The target was a VOC family protein from Bacillota, possibly a single domain of it.

Target sequence: MITPFIHFPGKCVEAIQLYERAFKVTDKQVMLFQEAPDNSGMTITSEMSNLVLHATLTICGTIFNMSDTVDTHDAGNMLGFNVMMDSEAEFYTAFDVLSKEGEVLQEIGPQFFSKLYAVLADSFGIRWQIILVLPYVD

Starting minibinder sequence: GEEEDYLELAEELMELMSGIDSREEQRELQQQIATIGQSLQKYGIRDPDTIRSVVREVVEEFLSR

Co-folded model of the target and the binder:
Amino acid sequence: MITPFIHFPGKCVEAIQLYERAFKVTDKQVMLFQEAPDNSGMTITSEMSNLVLHATLTICGTIFNMSDTVDTHDAGNMLGFNVMMDSEAEFYTAFDVLSKEGEVLQEIGPQFFSKLYAVLADSFGIRWQIILVLPYVD
Amino acid sequence: GEEEDYLELAEELMELMSGIDSREEQRELQQQIATIGQSLQKYGIRDPDTIRSVVREVVEEFLSR
């Protein structure tokens, strides 16, 4: 099993909130540095206390691992996530939420594989291809 | 125009997928075709007949597994 993980530069809480607005998210578990066990051996500064030590959440049926680090991060352009949207309402919600402070890489339009398709980089640089599920014909 | 051609091809894809009983398998196939579609776009392949041939080949392979 392969599970994607994302390190955020101190903004993991904000990222989780963004994805909760954009997508169906279930099974969210978040541990902040201030919640780490006392016997962990970590020295926790005040700057770290509200950062995410570890989070898990299921985004549209896929488990993601997320945490904060102090380094500068670059998402690049090689990787992205395909997200199947079950309805037009869900499609437009995801597009509107992600594009507000993100970048539209391909505008909403029909494709030969879907009636609604768009490509975005969110405000953290994560790339999303959002695809409306075609209705079952039978 | 190009958008009308794409919508027609998407309708054809729905018909090709109609033989698949699982909604999850239909989504898997559509997602695979979407990935191929991005590649075709990057290489400038826009001819509807060429796209139709590729899509039908991919669907036939999916159904044979």

All structures and outcomes here were computed: each verdict came from a prediction of the interface, and none from an assay.

The first mutant was G37M, at a glycine in the binder's second helix that only grazed the target's Phe112 and Phe113. With this replacement present, the binder's hold was predicted to loosen, so the starting design remained the incumbent. Methionine packed against both rings, but binder Glu3 and Leu7 lost target Pro110, and Leu7 also lost target Lys115. The added bulk may have shifted the first helix away from that loop.

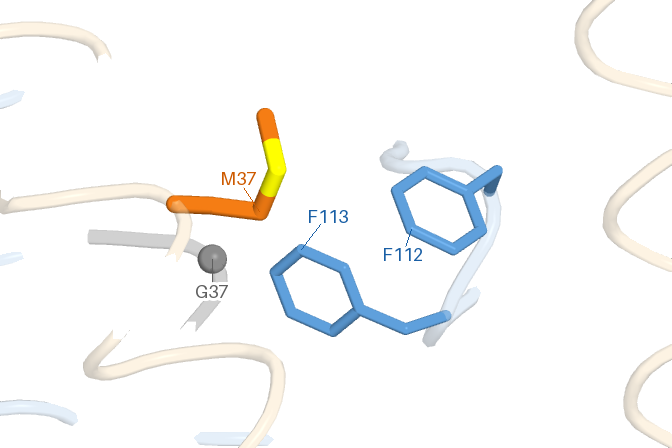
G37M beside target Phe112 and Phe113, with the old side chain gray, the new one orange and target residues blue. Dashes in these pictures mark polar contacts in a single prediction; a bond that most other predictions lack is treated as absent in the text.

M14L+Q26L+R27I changed three binder residues. Met14 had rested on target Leu134 and Pro135, and Gln26 on target Tyr136, while Arg27 had touched target Val133 and formed a salt bridge with Asp86. Predicted binding went down. Ile27 gained target Met84, but the salt bridge and the Pro135 contact disappeared, as did the contacts of binder Glu3 and Leu7. No single replacement could be blamed.

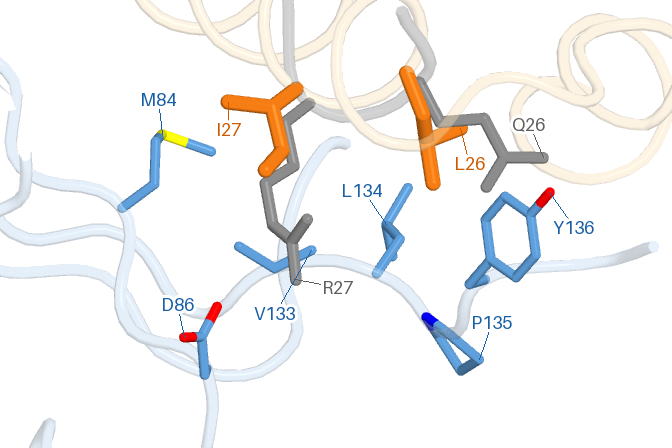
R27I and Q26L among target Met84, Asp86, Val133, Leu134, Pro135 and Tyr136.

L7Q replaced a first-helix leucine that lay against target Pro110 and Lys115. The mutant was expected to bind less tightly than the incumbent. Glutamine found no lasting partner, and binder Tyr6 lost target Pro110 and Phe112. A nonpolar side chain against the proline ring probably helped seat this end of the helix.

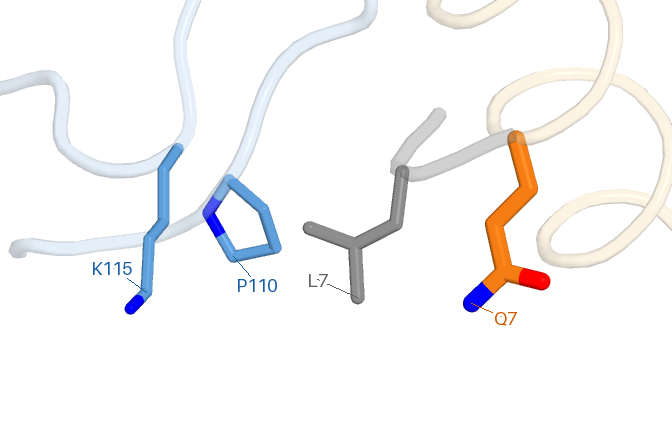
L7Q with target Pro110 and Lys115.

G37V put a branched side chain on the glycine that skirted target Phe112 and Phe113. Its expected binding was weaker than the incumbent's. The mutant could not be placed reliably on the target, leaving no contacts to interpret. Together with G37M, it suggested that there was little room beside these rings.

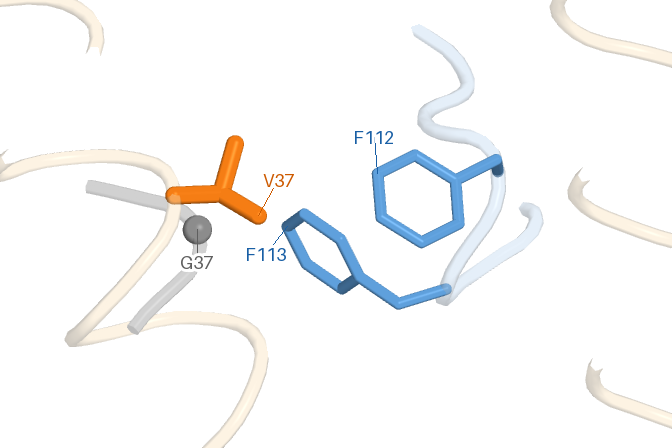
G37V with target Phe112 and Phe113.

A10V altered a first-helix alanine whose backbone hydrogen-bonded to that of target Phe112. The prediction classed it as affinity-preserving, and it was not kept. Valine reached target Phe112, Phe113, Ser114, Lys115 and Leu134. However, binder Tyr6 lost target Pro110, and target Lys115 lost both its contact with binder Leu7 and its salt bridge with binder Glu11. The gains and losses may have cancelled.

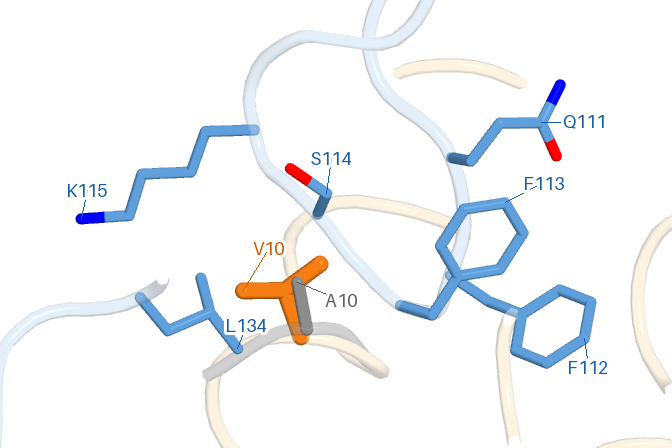
A10V beside target Gln111 through Lys115 and Leu134.

Q31I replaced a second-helix glutamine lying on target Asn82 and Met84. Its modelled binding was flagged as probably indistinguishable from that of the incumbent, which stayed. Isoleucine retained only Met84, and binder Thr35 lost its hydrogen bond to target Asn82, suggesting that this asparagine contributed little.

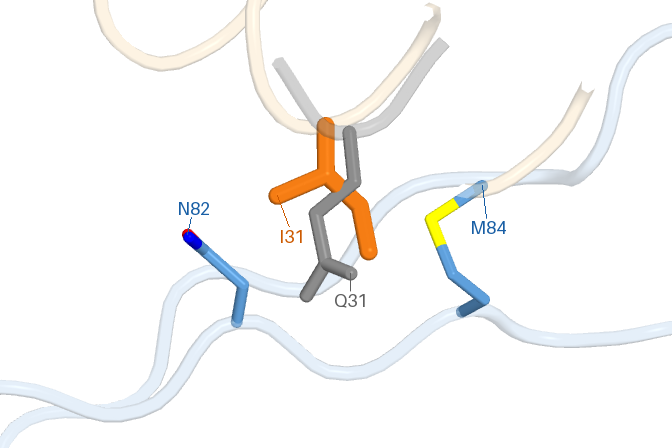
Q31I with target Asn82 and Met84.

I51V shortened a third-helix isoleucine that touched target Phe112. With valine there, the binder's grip was predicted to slacken. Valine still met the ring, while binder Tyr6 lost target Pro110. A10V had tolerated that same loss, so the contacts gave no clear explanation; the smaller side chain may have enclosed Phe112 less snugly.

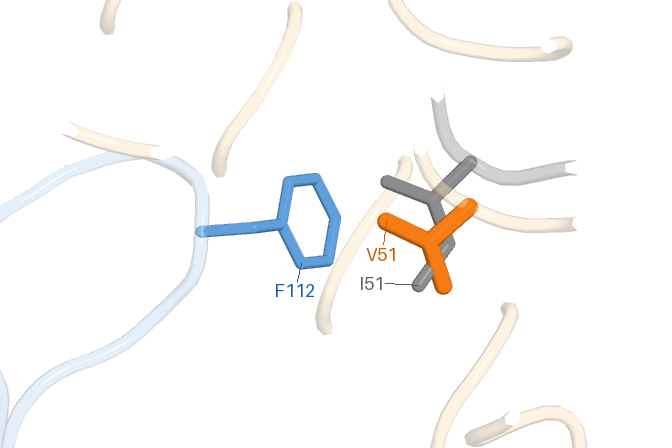
I51V with target Phe112.

Q30I replaced a second-helix glutamine that packed against target Met84, Val133 and Leu134 and hydrogen-bonded to the target backbone at Phe113, Leu132 and Leu134. Computed binding fell sharply. No dependable model of the complex emerged. The likely cause was the loss of the amide, which can both donate and accept hydrogen bonds and had linked two stretches of target backbone. An isoleucine side chain can do neither.

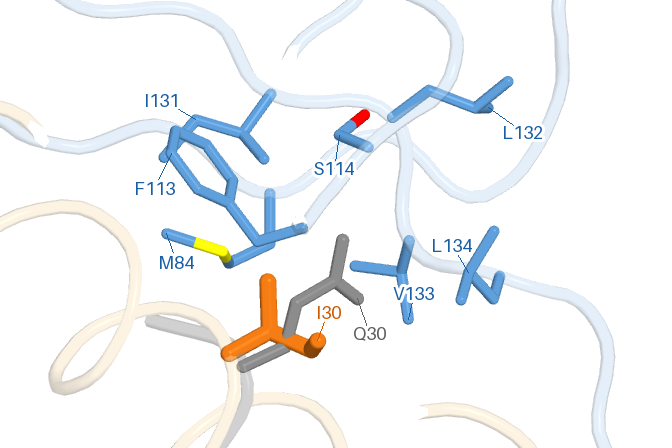
Q30I among target Met84, Phe113, Ser114 and Ile131 through Leu134.

I33L exchanged a second-helix isoleucine, resting on target Phe112 and Phe113, for its isomer. This mutant was expected to bind more tightly, and it became the incumbent. Leucine kept both contacts, binder Leu40 reached target Phe112, and binder Gln41 gained hydrogen bonds to target Gln106 and Gln111, although binder Thr35 lost its bond to target Asn82. Moving the branch point outward may have let the helix settle better against the rings.

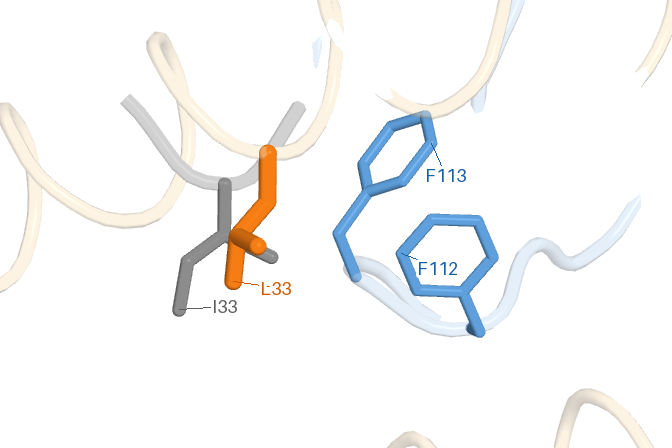
I33L with target Phe112 and Phe113.

G37V was then made on the Leu33 design, where the glycine still only brushed target Phe112 and Phe113. Expected binding was far weaker than the incumbent's. Again the binder's placement was uncertain. Crowding remained the plausible reason, since the flexible methionine had also fared poorly here.

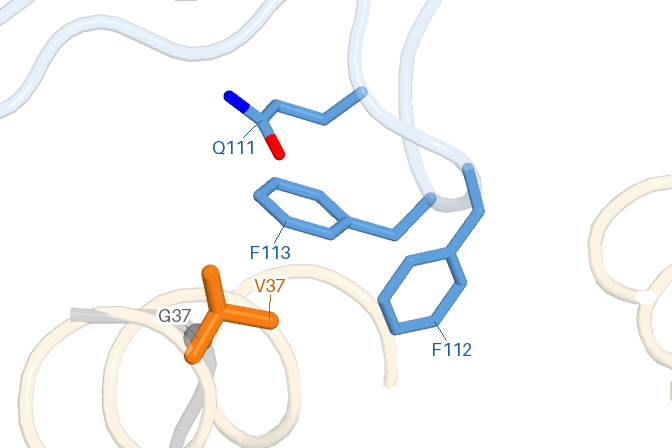
G37V beside target Gln111, Phe112 and Phe113.

E3Q removed the charge from a first-helix glutamate that touched target Pro110. It was classed as preserving predicted affinity and was not adopted. Glutamine made the same contact, which apparently needed no charge. The salt bridge from binder Glu11 to target Lys115 disappeared, again without evident cost.

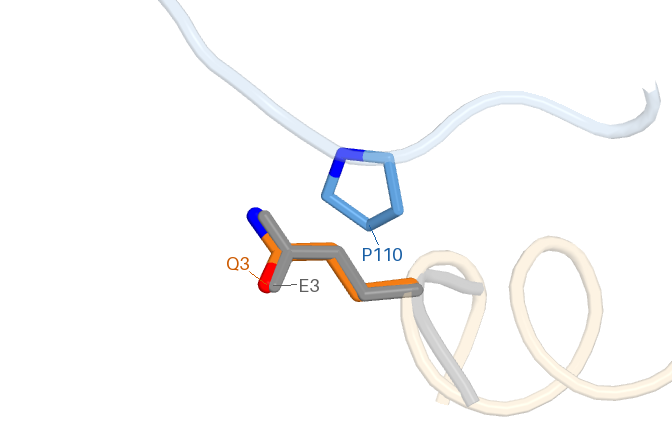
E3Q with target Pro110.

Q38I replaced a second-helix glutamine that hydrogen-bonded to target Tyr117 and lay against target Gln129. The prediction flagged it as probably level with the incumbent, which was retained. Isoleucine scarcely reached either residue, so these polar contacts seemed to add little net benefit.

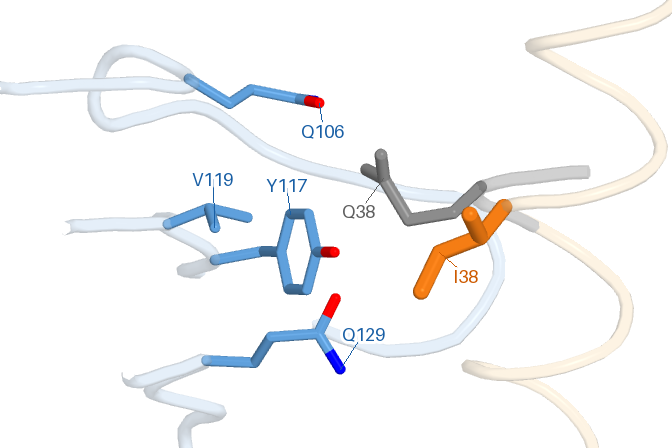
Q38I among target Gln106, Tyr117, Val119 and Gln129.

S18F enlarged a first-helix serine in contact with target Val137. With phenylalanine present, the binder's hold was predicted to stay the same, and serine was kept. The ring made no consistent contact with the target, so its extra nonpolar surface probably went unused.

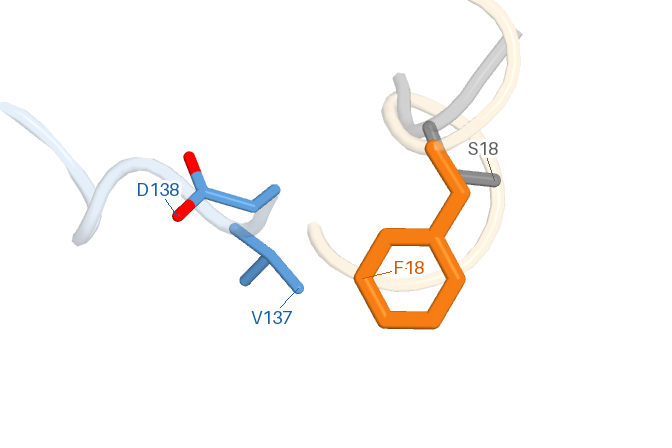
S18F with target Val137 and Asp138.

R27Y replaced the second-helix arginine that paired with target Asp86 and touched target Met84 and Val133. Modelled binding stayed put, as did the incumbent. Tyrosine kept the packing and hydrogen-bonded to Asp86, perhaps standing in for the salt bridge. Among other shifts, binder Arg23 and Gln26 left target Tyr136, and Gln26 bonded to the backbone of target Leu134.

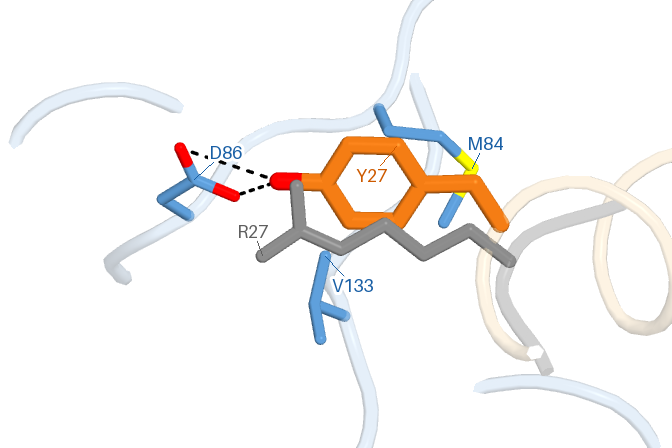
R27Y with target Met84, Asp86 and Val133.

A10L+Q31L+Q41R spanned the first two helices. In the incumbent, binder Ala10 only skimmed target Gln111, Phe112, Ser114 and Leu134; binder Gln31 lay on target Asn82 and Met84; and binder Gln41 hydrogen-bonded to target Gln106 and Gln111. The mutant was expected to bind more tightly, and all three replacements were carried forward.

Leu10 packed against target Phe112 through Lys115 and Leu134, Leu31 kept both partners, and Arg41 bonded to and lay along target Gln106. Binder Gln26 gained a hydrogen bond to the backbone of target Val137, while binder Leu7 and Glu11 lost target Lys115 and binder Leu13 lost target Leu134. Fuller packing at position 10 may have helped, but valine had reached the same residues without benefit, and no mutant isolated any of the three.

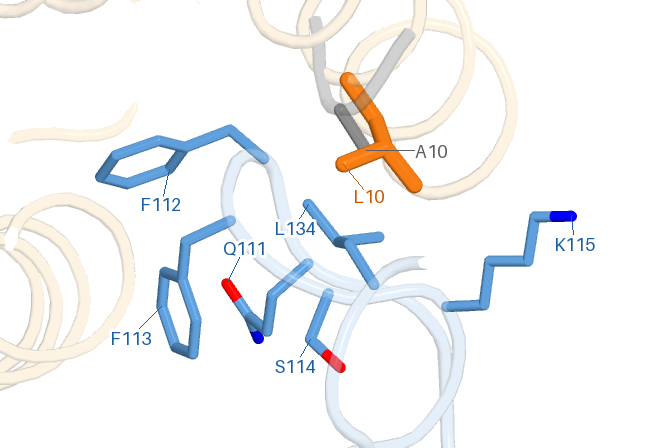
A10L beside target Gln111 through Lys115 and Leu134.

S18K replaced the first-helix serine, by then only marginally in contact with target Val137. Expected binding was stronger than the incumbent's, and the replacement was kept. Lysine packed against Val137, and binder Ala34 gained target Ile131. The flexible chain may have reached the valine where rigid phenylalanine could not. Attraction to nearby target Asp138 was conceivable, but no salt bridge appeared.

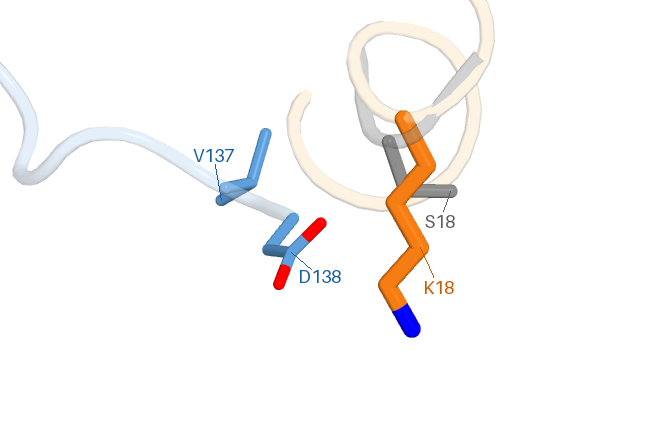
S18K with target Val137 and Asp138.

The best design overall carried A10L+S18K+Q31L+I33L+Q41R. It was predicted to bind far better than the starting design, with a confidently modelled interface.

Final sequence: GEEEDYLELLEELMELMKGIDSREEQRELQLQLATIGQSLRKYGIRDPDTIRSVVREVVEEFLSR

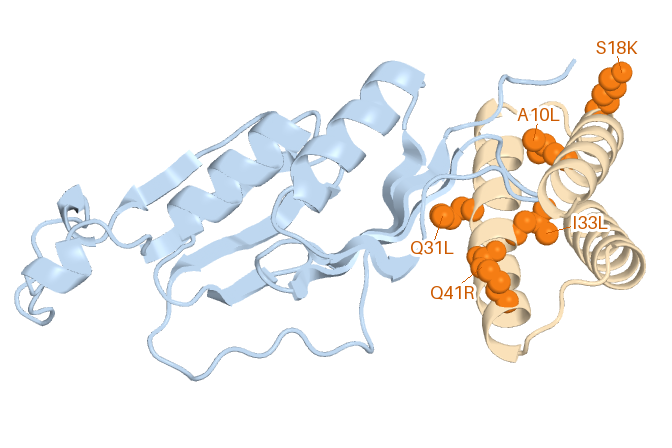
The final complex, with the target pale blue, the binder pale orange and side chains that differ from the start as orange spheres.

The predictions favored a close-fitting nonpolar surround for target Phe112 and Phe113, supplied by binder Tyr6, Leu9, Leu10, Leu13, Leu33, Ala34, Leu40, Ile51 and Val55. Shape mattered within it: leucine outdid isoleucine at 33, isoleucine outdid valine at 51, and glycine outdid both side chains tried at 37. They also favored binder Gln30 as a polar anchor to the target backbone, binder Leu7 against target Pro110, and binder Lys18 against target Val137. Binder Leu10, Leu31 and Arg41 were supported only as a set.

There was more latitude at binder positions 3 and 38, and position 27 accepted arginine or tyrosine, both of which engaged target Asp86. The predictions argued against adding bulk at 37, removing the amide at 30, making 7 polar, trimming 51, or making the combined replacement M14L+Q26L+R27I.